Student: An arginine stands beside a methionine on one helix of this target, a bacterial STAS/SEC14 domain-containing protein, putting a charge right next to a greasy patch.

The target sequence is: MNPEVSFDHPSRIITMRFVGTVNYDTLIGFMTHLLEHPEFNQEYDGICDTRDAVLELSYEDLIKFRAWLETRDRDGKSRGRWAIVADTNLNYATSRMWEGLSAGYYASLRVFKNEEDALAWLHARA

The starting 65-residue minibinder is: NKKKKELKKFLLGELDYFADYLKKNNPKLYKEYKKKKKDFKEGVDDDDFIKKIFKFFQKVQKIIK

This is the structural model for those sequences.
Amino acid sequence: MNPEVSFDHPSRIITMRFVGTVNYDTLIGFMTHLLEHPEFNQEYDGICDTRDAVLELSYEDLIKFRAWLETRDRDGKSRGRWAIVADTNLNYATSRMWEGLSAGYYASLRVFKNEEDALAWLHARA
Amino acid sequence: NKKKKELKKFLLGELDYFADYLKKNNPKLYKEYKKKKKDFKEGVDDDDFIKKIFKFFQKVQKIIK
């Protein structure tokens, strides 16, 4: 199952909506779908919405995920700010762990409990 | 540092909310919870502790749900 992905080119924002149970293999599949999308641009800001998903990702899964992302890094290009929307305790804790483990990979990454706060953050001046 | 501190606070706070349930229903996990809380209070503040408390949090979430 692929996530819903949309691109707001005027605002330079990617929206990615996860659905279902997300383990390591489905996470890699979702991210591959995004990274191979013809409209994908590494420099855009992004929102990862987990409200319709259950994140079943261990600490070790997140370590592997960071390493995997780095193999797909396009040298010389910056990365934008990423917001994660997570409104369950499990998804929030998992996303906050990712926030810590992804230090230095994104321009900034923050976790929010609702989409409105995430959008406000992305629309604020950098 | 600030982000790690906030995450530890969140994880322990949620575990505190379920502490009475654990005491009644899973004394082994309750003992582990109390040890992790003691370590946090004594200023153990490293990535290894955050990893351990996160794994414990996930274990508790499986039992509750």
């Amino acid at each position: 199952m692929n996530p819903e992905v949309s691109f707001d080119h005027p605002s330079r924002i990617i929206t990615m909506r996860f659905v279902g149970t997300v383990n390591y293999d489905t996470l890699i599949g979702f991210m591959t779908h995004l990274l191979e999308h013809p409209e994908f641009n590494q420099e855009y800001d992004g929102i990862c919405d987990t409200r319709d998903a259950v994140l079943e990702l261990s600490y070790e899964d997140l370590i592997k995920f960071r390493a995997w992302l780095e193999t797909r890094d396009r040298d010389g290009k910056s990365r934008g700010r990423w917001a994660i929307v997570a409104d369950t305790n499990l998804n929030y804790a998992t996303s906050r762990m990712w926030e810590g483990l992804s230090a230095g990979y994104y321009a900034s990454l923050r976790v929010f409990k609702n989409e409105e706060d995430a959008l406000a953050w992305l629309h604020a001046r950098a | 540092n600030k982000k790690k501190k906030e995450l530890k606070k969140f994880l322990l706070g949620e575990l505190d909310y379920f502490a009475d349930y654990l005491k009644k229903n899973n004394p082994k996990l309750y003992k582990e919870y109390k040890k992790k809380k003691k370590d946090f209070k004594e200023g153990v503040d490293d990535d290894d502790f955050i990893k351990k408390i996160f794994k414990f949090f996930q274990k508790v979430q499986k039992i509750i749900k």

How do they meet?

Tutor: The binder's first and third helices lie against that pair, R96 and M97, and nearby target residues including Y59, N89 and A93. All structures and effects on binding here are computed estimates, not measurements. Each mutant builds on the running best and replaces it only if predicted to be better.

Student: Binder K3, in the first helix, touches target R96 and forms a salt bridge with E99. F54, in the third, rests on Y59, A93, T94 and M97. How does K3R with F54W rank against the start?

Tutor: The start is predicted to bind far more strongly, and the mutant has no reliable placement. Tryptophan may be too bulky there, though either substitution could be responsible.

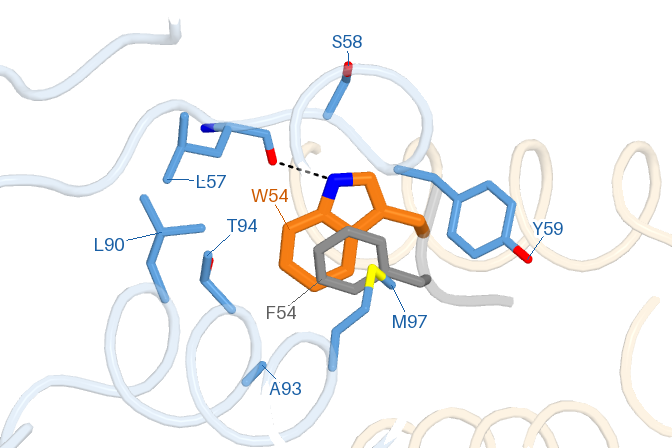
F54W near target Y59, A93, T94 and M97, with the old side chain gray, the new one orange and target residues blue. The close-ups each come from a single predicted structure, whose polar contacts are dashed; the text follows the consensus of the predictions, so the two can differ.

Student: Binder K51 lies against target Y59 and pairs with E60. What happens with K51P?

Tutor: Predicted binding gets weaker, with no clear docking position. Proline removes the charge and probably distorts the third helix.

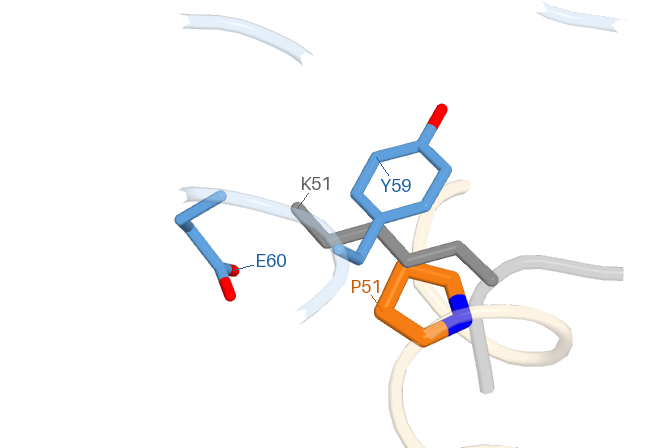
K51P beside target Y59 and E60.

Student: Binder K4, early in the first helix, has no steady target contact. Would K4I be a step backward?

Tutor: No, a predicted step forward, and it becomes the running best. I4 only grazes target G100. Binder Q58 gains packing on L90, while other contacts fade, including K55's salt bridge to E60. A nonpolar side chain may suit this edge, but the contacts don't clearly explain the gain.

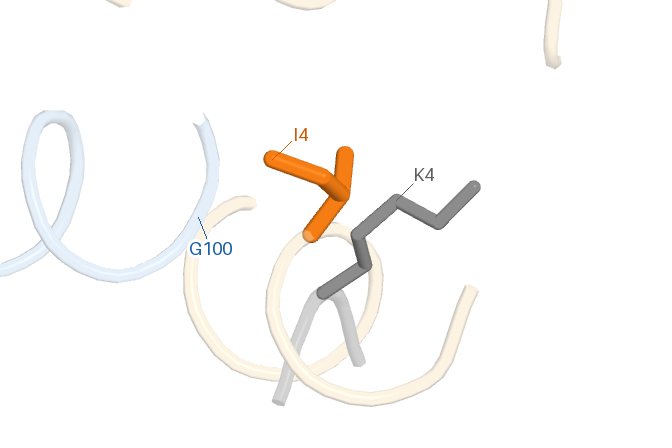
K4I near target G100.

Student: Binder L11 brushes target A93, while Q58 hydrogen-bonds to the L57 backbone and touches L90. Does L11N with Q58F damage the interface?

Tutor: Yes, modelled binding suffers badly, and no convincing complex forms. Phenylalanine cannot make that hydrogen bond, and asparagine may unsettle the first helix; their effects can't be separated.

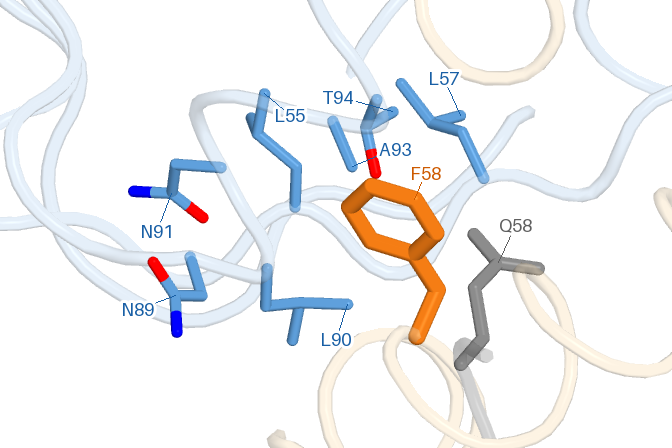
Q58F, overlaid on the earlier design's pose, near target L57, L90 and T94.

Student: Binder K3 still pairs with target E99, and the terminal K65 grazes L90. Should K3H with K65W be avoided?

Tutor: Yes, predicted binding drops sharply. H3 trades the salt bridge for backbone hydrogen bonds to R96 and G100 and packs against both and E99, while W65 finds no lasting partner. These contacts don't account for so large a loss.

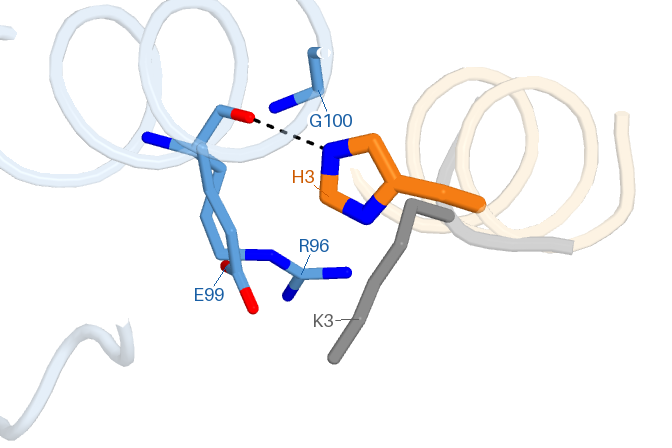
K3H beside target R96, E99 and G100.

Student: Take that same K3, plus binder Q61, which lightly touches target N89. Which binds more strongly, K3V with Q61E or the running best?

Tutor: The mutant appears stronger in the prediction and is carried forward. V3 rests on E99 and G100, and E61 skims N89 and L90. Binder L7 gains packing on A93, and F10 and E14 on N89. The pair may seat the first helix more snugly, and the E99 salt bridge seems dispensable.

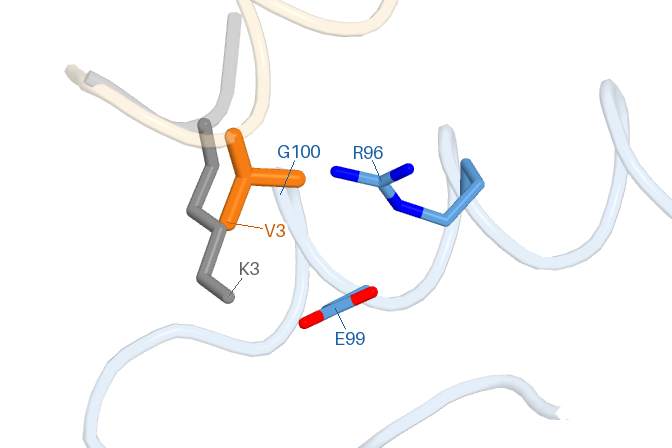
K3V beside target R96, E99 and G100.

Student: In the binder's first helix, L11 grazes target A93 and F18 makes no steady contact. What do L11I and F18Y do together?

Tutor: Predicted binding improves, giving a new running best. I11 has no steady contact, but Y18 hydrogen-bonds to N89. Binder E61 now bonds to N89 too, and V3 reaches R96. Tyrosine's added hydroxyl suits that asparagine's amide and plausibly helps, although I11 may contribute.

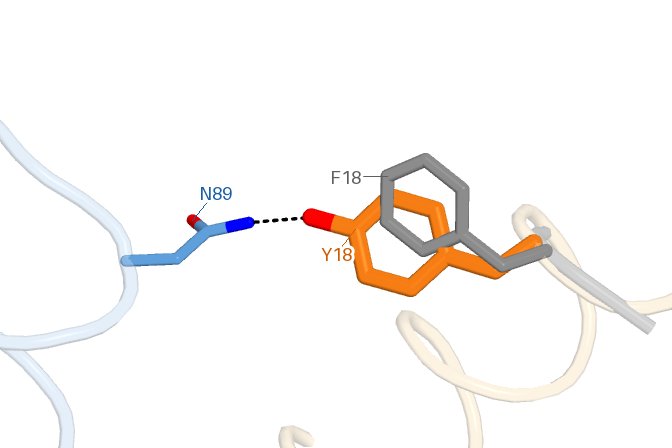
F18Y near target N89.

Student: Binder D47, in the third helix, has no regular partner on the target. Is D47E a step backward?

Tutor: No, the prediction is more like standing still, so D47 stays. The longer side chain hydrogen-bonds to target Y59, while binder F10 loses its packing on N89. An exposed hydrogen bond may add little because water competes for it.

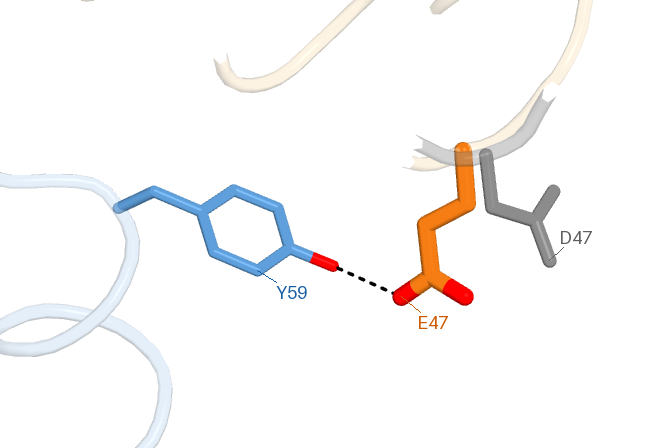
D47E near target Y59.

Student: Binder I4 skims target M97 and G100, and F54 contacts S58, Y59, A93, T94 and M97. Does I4D with F54E harm the interface?

Tutor: Yes, computed binding suffers severely, with no dependable pose. Burying a charge in place of F54's ring is probably costly, though D4 also brings a charge near nonpolar surface.

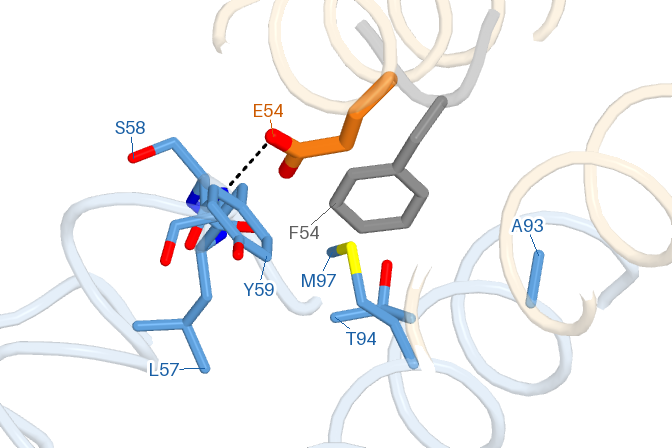
F54E among target Y59, A93, T94 and M97.

Student: Binder L7 lies across target A93, R96 and M97. Should we avoid L7A?

Tutor: Yes, binding is expected to drop. A7 keeps R96 and M97 but loses A93. Binder N1 and I4 gain contacts at G100 and L101, while E61 leaves N89 and K62 leaves E56. Alanine likely underfills the space, letting the binder shift.

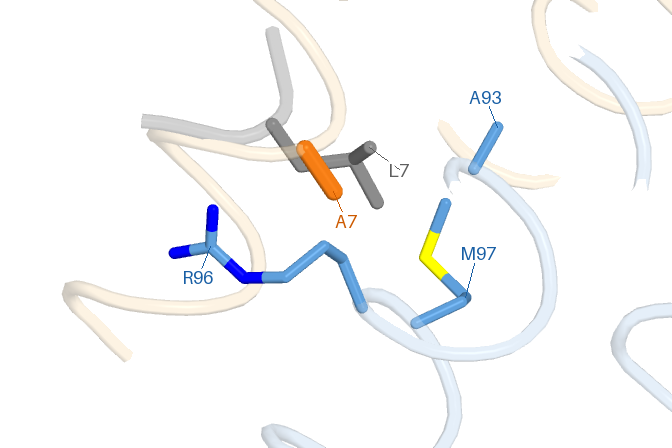
L7A against target A93, R96 and M97.

Student: Binder E6 forms a salt bridge with target R96. Where does E6F rank against the running best?

Tutor: The running best is predicted to bind much more strongly. F6 lies against R96, but binder V3 loses its packing there, as do F10 and E14 on N89. An aromatic ring apparently cannot substitute for the charge pairing.

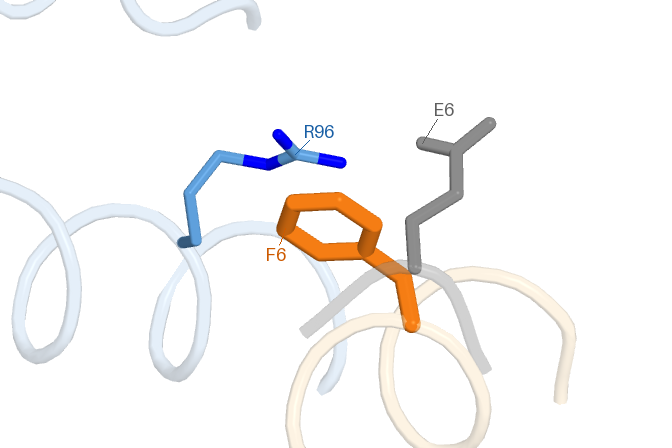
E6F beside target R96.

Student: Neither binder L29, in the second helix, nor D48, in the third, steadily touches the target. What happens with L29F and D48E?

Tutor: Predicted binding is roughly unchanged, so neither is kept. Both stay off the interface, which probably explains it, although binder N1 gains a hydrogen bond to the target's G100 backbone.

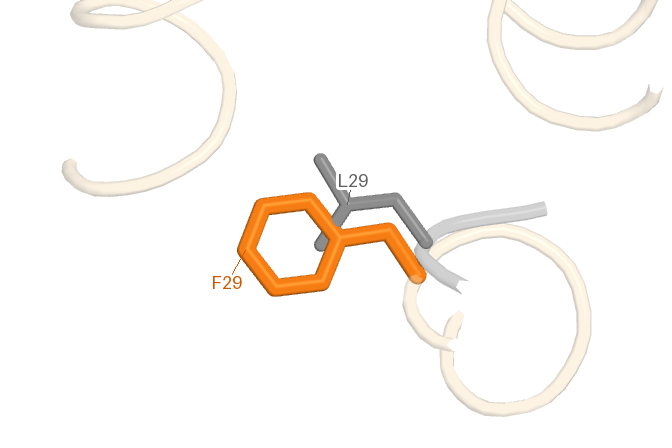
L29F, with no target residue close enough to draw.

Student: Binder E6 pairs with target R96, and L7 covers A93, R96 and M97. Would E6W with L7V set the design back?

Tutor: Yes, modelled binding worsens greatly. W6 touches R96 without a salt bridge, and V7 misses A93. Binder F54 also loses Y59, and E61 loses N89. This echoes E6F and L7A, so both substitutions probably hurt.

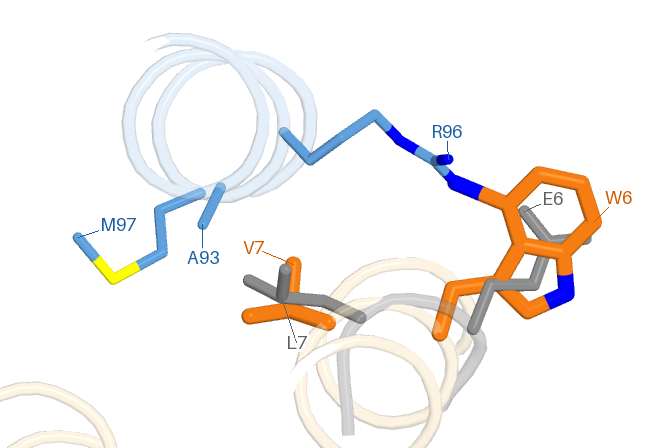
E6W and L7V near target A93, R96 and M97.

Student: Binder E14 and Y18 both hydrogen-bond to target N89. Can you tell whether E14N with Y18P damages the interface?

Tutor: Yes, predicted binding suffers heavily, and the binder's position becomes uncertain. Asparagine may fall short of N89, while proline lacks the hydroxyl and tends to break helices.

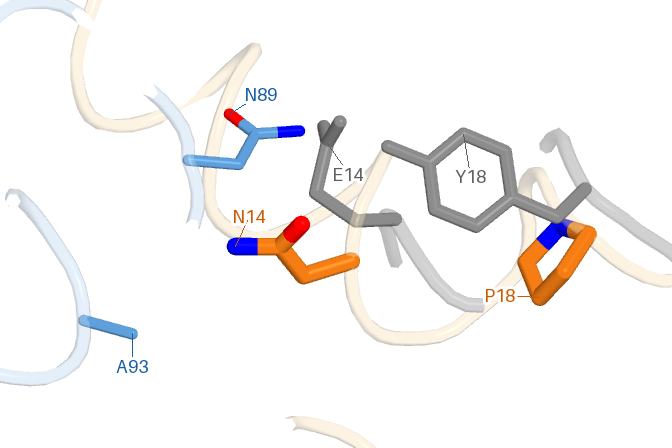
E14N and Y18P, overlaid on the earlier design's pose, near target N89 and A93.

Student: Binder E42, in the second helix, has no steady contact, and K51 leans on target Y59. Should E42D with K51R be avoided?

Tutor: Not necessarily; the pair is predicted to be neutral and isn't adopted. D42 stays clear, while R51 keeps Y59 and adds a salt bridge to E60. Binder V3 loses packing on R96 and F10 on N89, perhaps offsetting that.

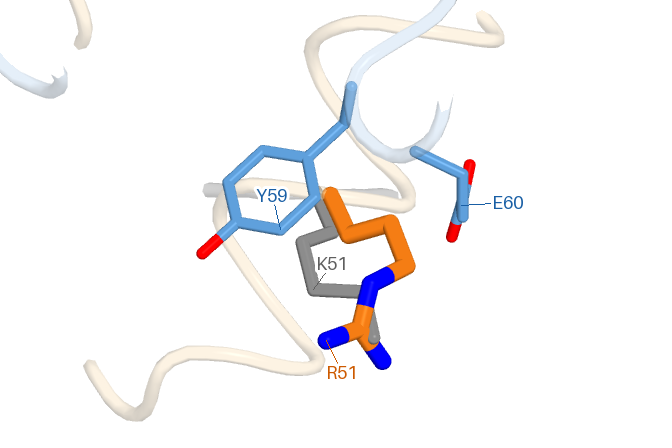
K51R beside target Y59 and E60.

Student: Binder K8, in the first helix, makes no lasting target contact. Which binds more strongly, K8L or the running best?

Tutor: Neither; they look equivalent in the prediction, so K8 remains. L8 doesn't engage the target either. Small gains elsewhere, such as binder I50 on Y59, may balance losses at R96 and N89.

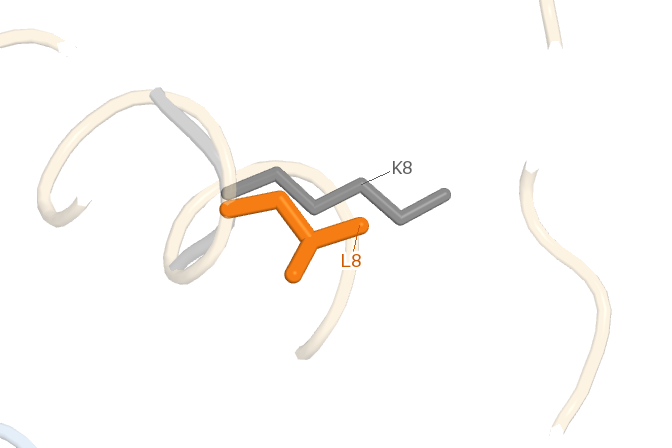
K8L, with no target residue near enough to show.

Student: Binder F10 rests against target N89 and Y92, and K51 against Y59. What comes of F10L with K51L?

Tutor: Predicted binding gets much weaker, without a trustworthy docked arrangement. Leucine may cover Y92 less well than an aromatic ring does, but losing the lysine near E60 could also matter.

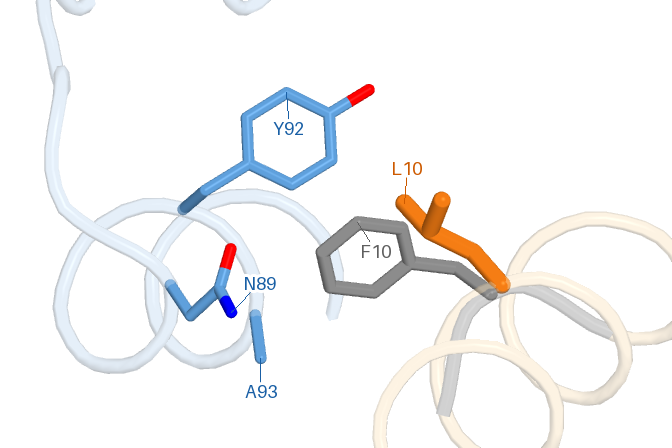
F10L, overlaid on the earlier design's pose, near target N89, Y92 and A93.

Student: Binder F54 nestles among target S58, Y59, A93, T94 and M97, and F57 touches N89 and A93. Is F54Y with F57I a step backward?

Tutor: Yes, expected binding is far worse, and no well-defined complex emerges. The extra hydroxyl may not fit at 54, or isoleucine may leave a gap at 57.

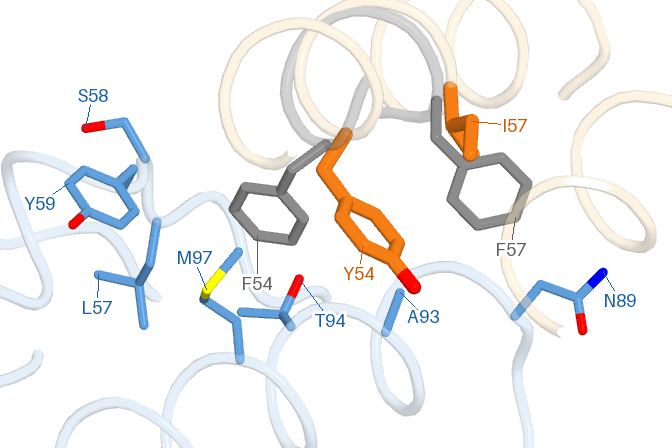
F54Y and F57I, overlaid on the earlier design's pose, near target Y59, N89, A93 and M97.

Student: Which design is best overall?

Tutor: The one carrying K3V, K4I, L11I, F18Y and Q61E. It is predicted to bind far better than the start, with a confidently modelled interface.

Its sequence is: NKVIKELKKFILGELDYYADYLKKNNPKLYKEYKKKKKDFKEGVDDDDFIKKIFKFFQKVEKIIK

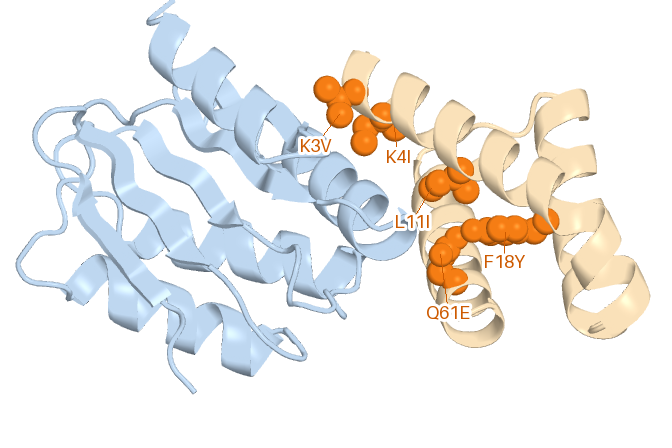
The final complex, with the target pale blue, the binder pale orange and side chains that differ from the start as orange spheres.

Student: So what does this target want from a binder?

Tutor: The predictions favor a closely fitted nonpolar center with polar partners around it. Binder L7, I50, F54 and F57 cover the patch around target A93 and M97, and F10 meets Y92. Position 7 favors leucine's reach, and position 6 an acidic partner for R96. Target N89 takes hydrogen bonds from E14, Y18 and E61, while Q58 bonds to T94 and the L57 backbone. At the edges, the favored residues are valine at 3, isoleucine at 4 and a long basic side chain at 51.

The predictions argue against proline in the contacting helices, aromatics at 6 and a smaller residue at 7. Every mutant replacing F54 fares badly too, though each carries a second substitution. Extra hydrogen bonds or salt bridges at the rim bring no automatic gain in predicted binding.